# Reshaping a minibinder against a PaaX-like protein

The target was a PaaX-like protein from Sinobaca. Its site was largely helical, a hydrophobic patch bordered by charged side chains and loops.

Target sequence: MLRQLITSKTRLRLLLKFFVRSENEAYLRQLAKEFNDSANAVRVELLRLTSEELLLTRDAGNTIMYRANKDHEYFEDIQRLVWRFTKWEEMKEICESPAVKQIYLGEFNEEKSFEYIVVHDMDQAGAGHMIFPKQGAPISMMSQEQFEEQKKSRTSCFKIWDYSYLSQLTK

Starting minibinder, 67 residues: MASEEERKFSLIALIAKLIKEYAKPPFGYTEEQVKEWLKEAIEILRRHGLDTKDLEEQYEELLRRGR

The two are predicted to dock like this:
């Protein structure tokens, strides 16, 4: 009873990673790096979410890939909640800009919520015409060079979207 | 596999954590916005036939603080 309101930040990061965009797959060491967290901490939460059937696994060579279970009875409700809090649907318009390369969720410190980080290529024609959400999520826009520098100062930073995913849609 | 109590705990824990984390800047949801999300969360639990007592108590506490 008392423990039901106590949850780790790692568990929240996992739910955001996998439920903002259900196509996302990731493995343990990738997640530990992105979360700046110990592999053991991430493993514990991955096993719990898998035992709850919220995540599925598949073997990929020498590693296990995790993804959201879209058939779970709670899937749509969890995703709706996640989208409501993160305003992910408003971020989808940003993905239409050819200058946008990746989108991350990142944490600066314990006193701030997650923010979107949009990595762009300012050298692309029309990069100054990027679409911004009109009434949307808080966003940090930066070049790849700025991202590599700012990533060093963040508690965690995990990828949600990559522009290479568009080539999968056109094929 | 996970019991109903474990799944209920996970759902309640997610809702509570989302509210706590997204009340902080830069999102900074207000107490009124948090009340709206608690109502939606209570509805989700009811739709799944899950006990809503813990979340209803949190909602009632916010009403007392918001005055």
């Amino acid at each position: 009873m008392l423990r039901q309101l106590i949850t780790s930040k790692t568990r929240l990061r996992l739910l955001l990673k996998f439920f903002v965009r259900s196509e996302n797959e990731a493995y343990l060491r990738q997640l530990a790096k992105e979360f700046n967290d110990s592999a053991n901490a991430v493993r514990v939460e991955l096993l719990r979410l898998t035992s709850e059937e919220l995540l599925l696994t598949r073997d990929a060579g020498n590693t296990i890939m995790y993804r959201a279970n879209k058939d779970h009875e709670y899937f749509e409700d969890i995703q709706r909640l996640v989208w409501r809090f993160t305003k992910w649907e408003e971020m989808k318009e940003i993905c239409e800009s050819p200058a946008v390369k990746q989108i991350y969720l990142g944490e600066f410190n314990e006193e701030k919520s997650f923010e979107y980080i949009v990595v762009h290529d300012m050298d692309q024609a029309g990069a100054g015409h990027m679409i911004f959400p009109k009434q949307g999520a808080p966003i940090s826009m930066m070049s790849q060079e700025q991202f590599e520098e700012q990533k060093k100062s963040r508690t965690s930073c995990f990828k949600i979207w990559d522009y290479s995913y568009l080539s999968q849609l056109t094929k | 596999m996970a019991s109903e109590e474990e799944r209920k705990f996970s759902l309640i824990a997610l809702i509570a954590k989302l509210i706590k984390e997204y009340a902080k800047p830069p999102f900074g949801y207000t107490e009124e916005q948090v009340k709206e999300w608690l109502k939606e969360a209570i509805e989700i639990l009811r739709r799944h036939g899950l006990d809503t007592k813990d979340l209803e108590e949190q909602y009632e506490e916010l009403l007392r603080r918001g005055r």

At the outset, binder helix 1 laid L11, L14, I15 and L18 across a patch that included target Y74, I78, L81 and F85. The following loop reached target E110 to F114, and helix 2 formed salt bridges with target D77 and R84.

All structures and binding outcomes here were computed, not measured. Each step was compared with the parent, the best design up to that point.

## Helix faces over the hydrophobic patch

Step 1, L11A/I15K/L50F, was predicted to impair binding severely. In the parent, binder L11 rested on target Y74 and binder I15 on target L81, while binder L50 had no steady partner. The variant could not be placed reliably. Shrinking one hydrophobic side chain and charging another probably spoiled the fit, although no substitution was isolated.

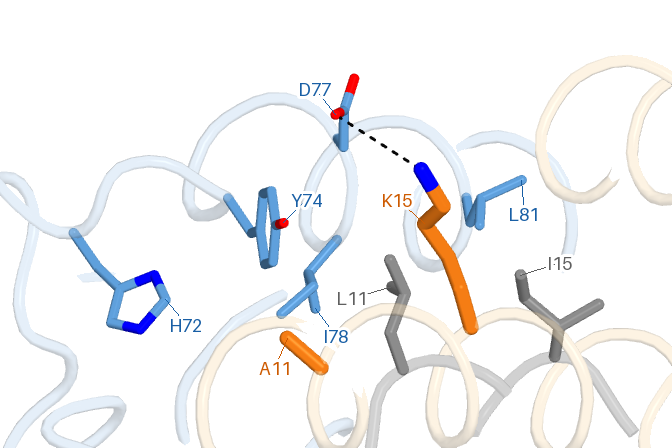
L11A and I15K near target H72, Y74, D77, I78 and L81, with old side chains gray, new ones orange and target residues blue. Only one of the repeated predictions is pictured each time, with dashes for its possible hydrogen bonds; the text goes by what most predictions agree on, which may be fewer bonds.

In step 2, W37F was predicted to strengthen binding greatly, and the variant became the parent. On helix 2, the tryptophan had lain against target R84 and F85, whereas phenylalanine met L81 and R84. Binder E21 and Y22 gained hydrogen bonds to target S113 and the R84 backbone, respectively, though some packing was lost elsewhere. The smaller ring may have let both helices settle better around the patch.

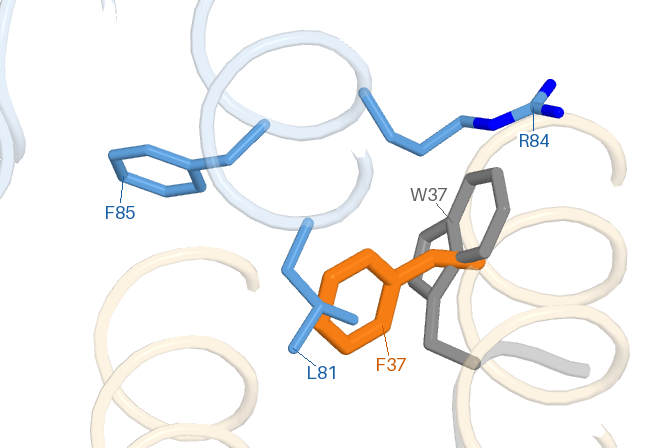
W37F beside target L81, R84 and F85.

## The connecting loop and its flanking helices

Step 3, F27Y, left predicted binding about the same and was not kept. The loop phenylalanine had only grazed target P138, while tyrosine contacted both K112 and P138. The binder also shifted, trading one salt bridge for another, so gains and losses may have cancelled.

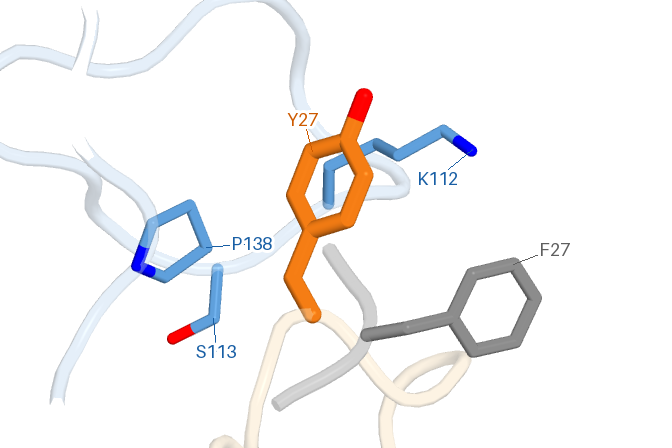
F27Y with target K112, S113 and P138.

E5D/L14S/Q33H, in step 4, was predicted to weaken binding sharply. Binder L14 had nestled against target L15 and I78, but serine merely brushed target R11 in a shifted pose. Binder residue 33 stayed against target K87 with altered hydrogen bonding, and residue 5 remained without a partner. Losing leucine's hydrophobic bulk was a plausible cause, though untested alone.

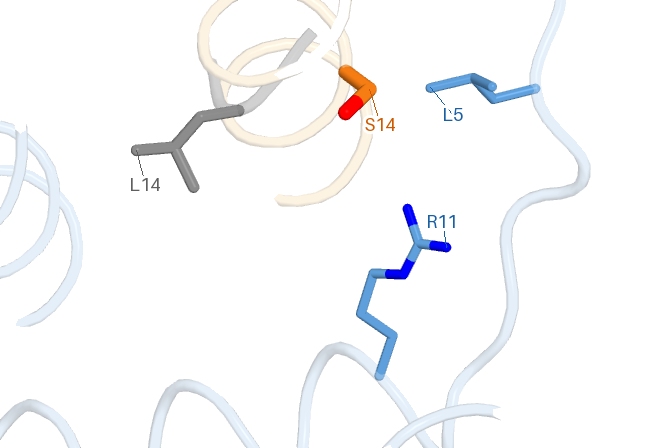
L14S near target L5 and R11, with the old binder laid onto the new pose.

Step 5 combined E6Q/L11R/E40N and was predicted to impair binding heavily. No dependable pose emerged. In the parent, binder E6 touched target I6, binder L11 touched target Y74, and binder E40 paired with target R84. Both variants that replaced L11 fared badly, suggesting a need for hydrophobic bulk there, but each carried other substitutions.

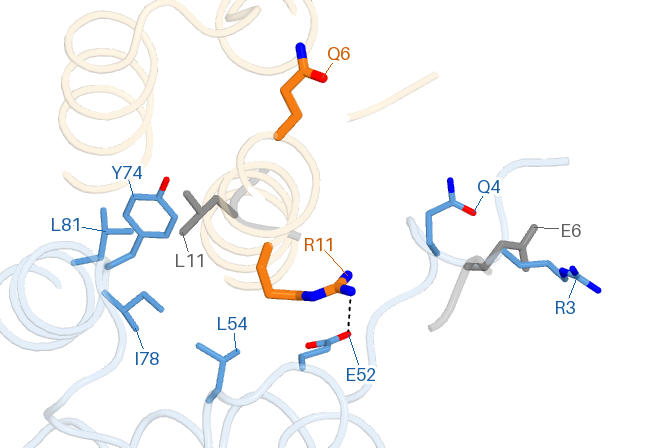
L11R and E6Q with target R3, Q4, E52, L54, Y74, I78 and L81.

For step 6, S10R/L18A/K24Y, the prediction was much weaker binding. Binder position 10, previously without steady contact, now put a positive charge near target R48. Alanine gave up the leucine's packing on target L81 and F85, and tyrosine lost the lysine's contacts with target E110 to S113. The pose moved, and any of these changes could have contributed.

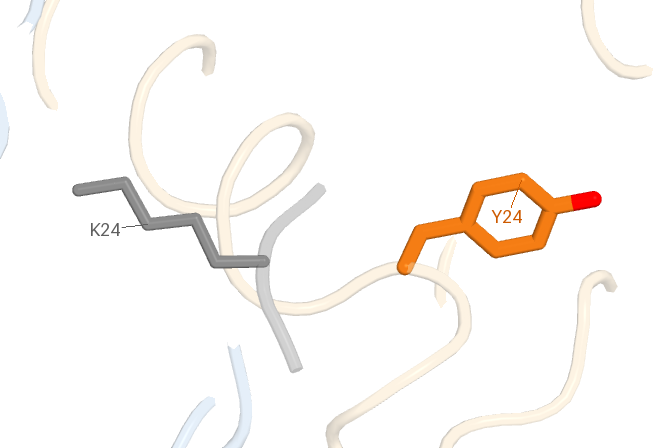
K24Y with the old binder laid onto the new pose and no target residue close enough to draw.

Step 7, R7Y, was predicted to weaken binding markedly. Near the start of helix 1, the arginine had lain against target R48 and made a backbone hydrogen bond to target R11. Tyrosine instead met target E52, H72 and Y74. The binder shifted and lost a salt bridge and the hydrogen bonds gained in step 2, which apparently outweighed the new packing.

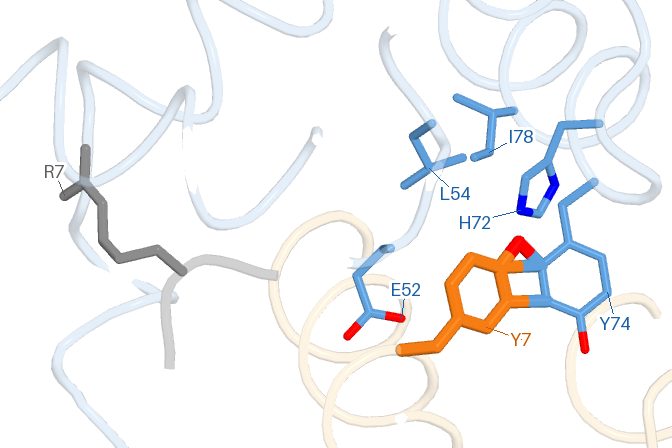
R7Y among target E52, L54, H72, Y74 and I78, with the old binder laid onto the new pose.

## Around the target's N terminus

In step 8, D54E was predicted to impair binding, so the parent stayed. On helix 3, aspartate had made no steady contact, while the longer glutamate reached target L2. It gained no charged partner, however, and the salt bridge between binder E4 and target R48 disappeared, possibly a poor exchange.

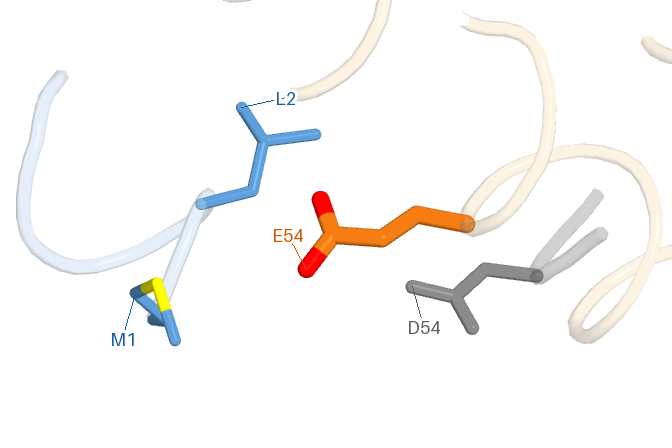
D54E beside target M1 and L2.

Step 9, S10G/P26K/D54E, was predicted to improve binding, and all three substitutions were carried forward. In a shifted pose, binder E54 hydrogen-bonded to the backbone of target M1, L2 and R3 and formed a salt bridge with R3. Binder K26 paired with target E111, where proline had only skimmed K112. Binder G10 lightly touched target R11, E52, L54 and I78.

Removing the serine side chain may have made room for this pose, but S10G was never tested alone. The contrast with step 8 suggested that a substitution's value can depend on its companions.

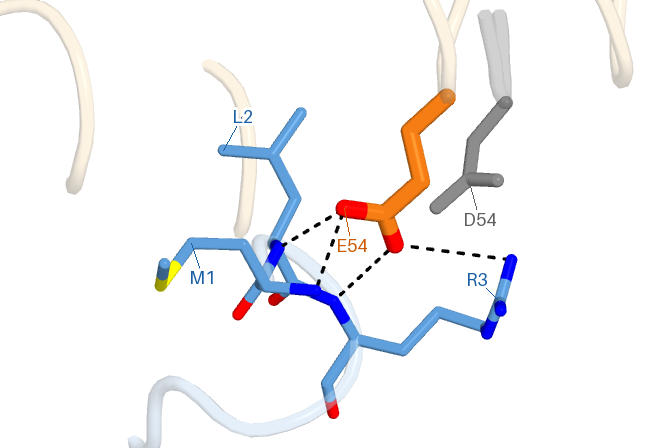
D54E with target M1, L2 and R3.

Step 10 made the reversal E54D, which was predicted to weaken binding greatly. Aspartate kept hydrogen bonds to the backbone of target M1 and L2 but lost every contact with R3. Since the charge was unchanged, glutamate's extra reach probably mattered once the pose made target R3 accessible.

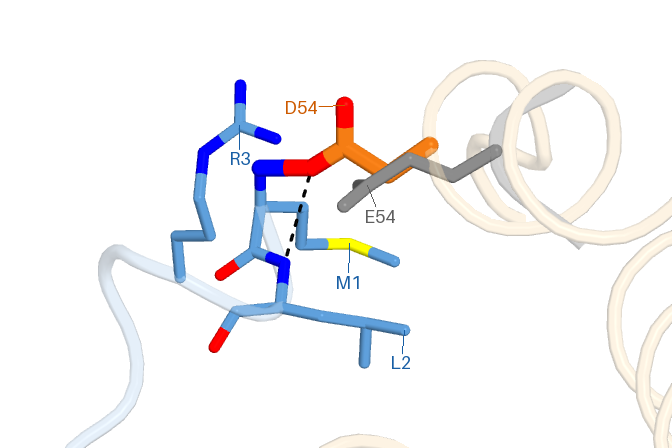
E54D with target M1, L2 and R3.

I12V, step 11, was predicted to impair binding substantially. On helix 1, isoleucine had grazed target L2 and L5, and valine packed against L5. That local change hardly explained the outcome, although binder K8, F9 and L14 also lost contacts, hinting at a disturbance along the helix.

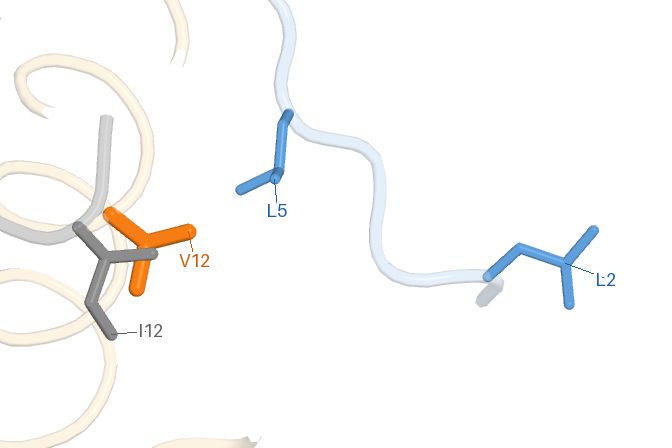
I12V near target L2 and L5.

## The central patch and its charged rim

Step 12, R7A/Y22R/I44Y, brought a large predicted loss of binding and no trustworthy pose. In the parent, binder R7 paired with target E73, binder Y22 lay on target F85, and binder I44 sat against target D77 and L81. Removing a charge, replacing a ring and crowding helix 2 were all possible causes.

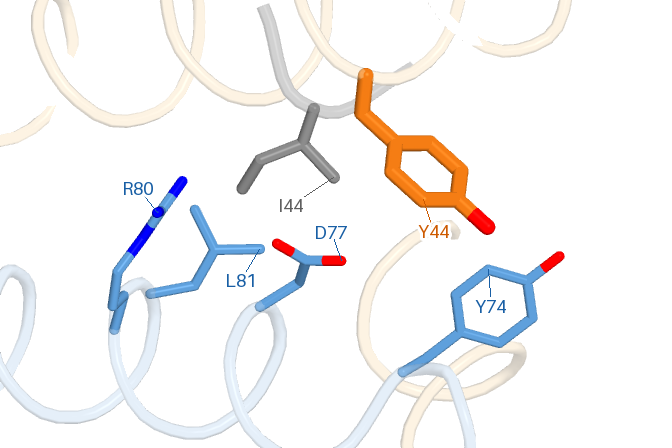
I44Y near target Y74, D77, R80 and L81, with the variant laid onto the earlier design's pose.

In step 13, A2L/F27M/E40Y was predicted to weaken binding severely. Binder residue 2 exchanged its backbone hydrogen bond to target E53 for packing on S51 and E52, and binder residue 27 moved from target K112 to F85, S113 and F114. The new tyrosine touched target R80 and R84 but could not replace glutamate's salt bridges to them. Added packing seemed a poor substitute for polar pairing, though the effects were not separated.

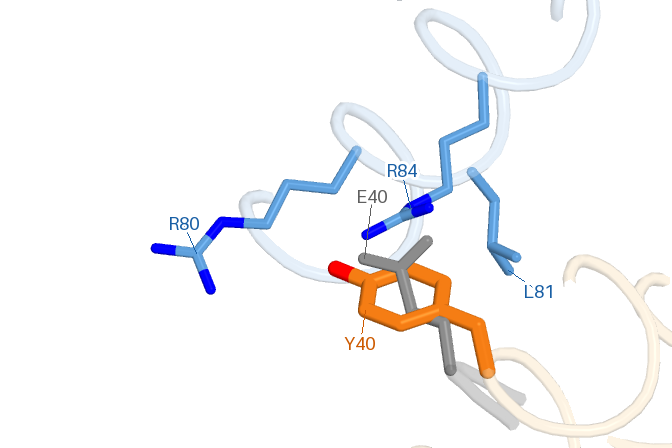
E40Y against target R80, L81 and R84.

Step 14, the reversal K26P, was predicted to impair binding strongly. The salt bridge with target E111 vanished, and proline found no steady partner. This single substitution supported a role for the lysine in step 9, perhaps through both its charge and a less constrained loop.

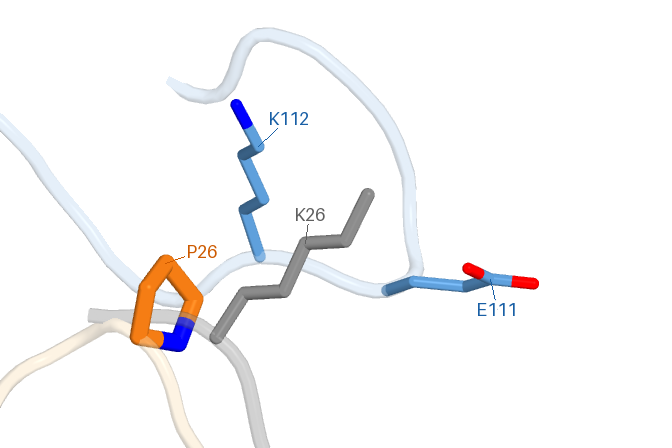
K26P beside target E111 and K112.

With K24A in step 15, predicted binding fell steeply. The loop lysine had only brushed target E110 and E111, and alanine made no lasting contact. Several helix 1 contacts also disappeared. Longer-range attraction to the acidic target loop may have mattered, but the lysine's light contacts did not account for so large an effect.

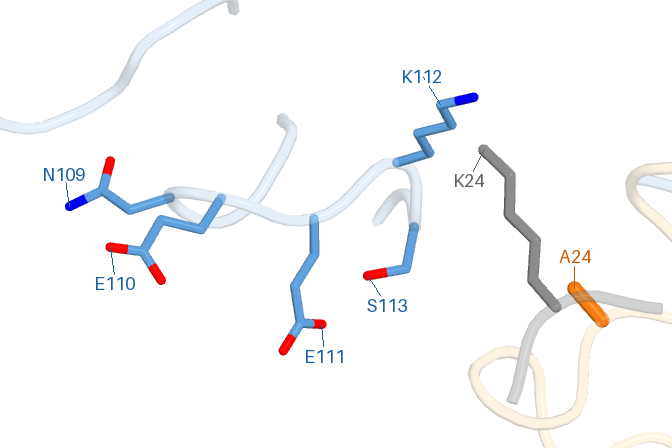
K24A near target N109, E110, E111, K112 and S113.

Step 16, I15N, was predicted to weaken binding greatly. Isoleucine had packed against target L81, which asparagine scarcely reached. The pose shifted, and binder E54 lost its hydrogen bond to the target R3 backbone. As with lysine in step 1, a polar side chain seemed ill suited to this hydrophobic spot.

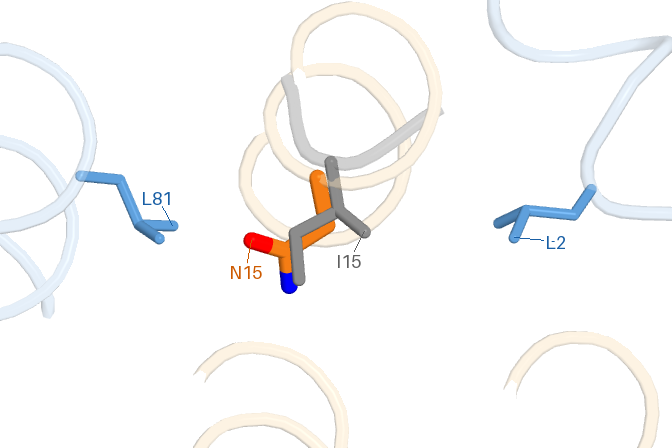
I15N with target L2 and L81.

E36L, in step 17, was predicted to leave binding essentially unchanged and was not adopted. Both side chains only skimmed target R84 from helix 2, so this position probably lay too far out for the change in chemistry to matter.

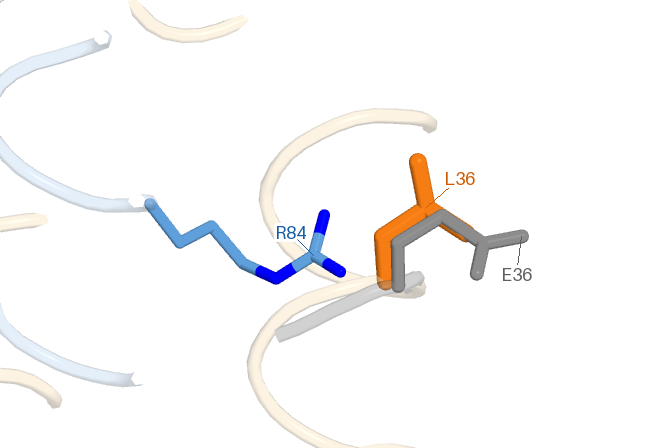
E36L beside target R84.

## What this target wants from a binder

The best design came from step 9. It carried S10G/P26K/W37F/D54E and was predicted to bind far better than the start.

Final sequence: MASEEERKFGLIALIAKLIKEYAKPKFGYTEEQVKEFLKEAIEILRRHGLDTKELEEQYEELLRRGR

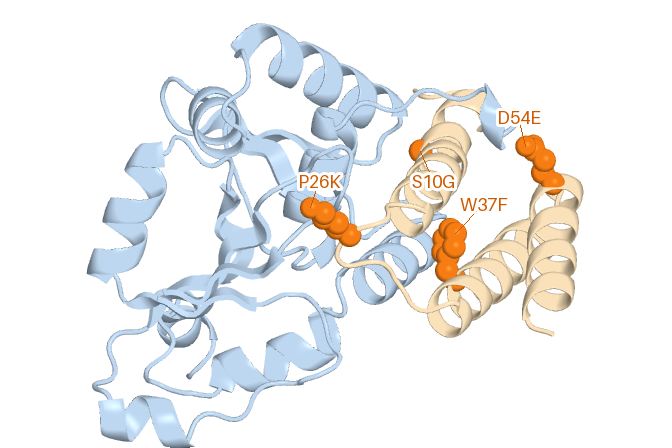
The final complex, with the target pale blue, the binder pale orange and the side chains that differ from the start as orange spheres.

The predictions favored a hydrophobic center, with binder L11, L14, I15 and L18 covering target Y74, I78, L81 and F85, and phenylalanine rather than tryptophan at binder position 37. Single substitutions supported I15, F37 and the nearby I12, whereas evidence for the leucines came only from combinations.

Around that center, they favored complementary charges with enough reach: binder K24 and K26 near target E110 and E111, binder E40 against target R80 and R84, and binder E54 at the target's N terminus, provided G10 and K26 accompanied it. They disfavored small or polar residues on the hydrophobic face, tyrosine in place of binder R7, and variants that traded salt bridges for extra packing.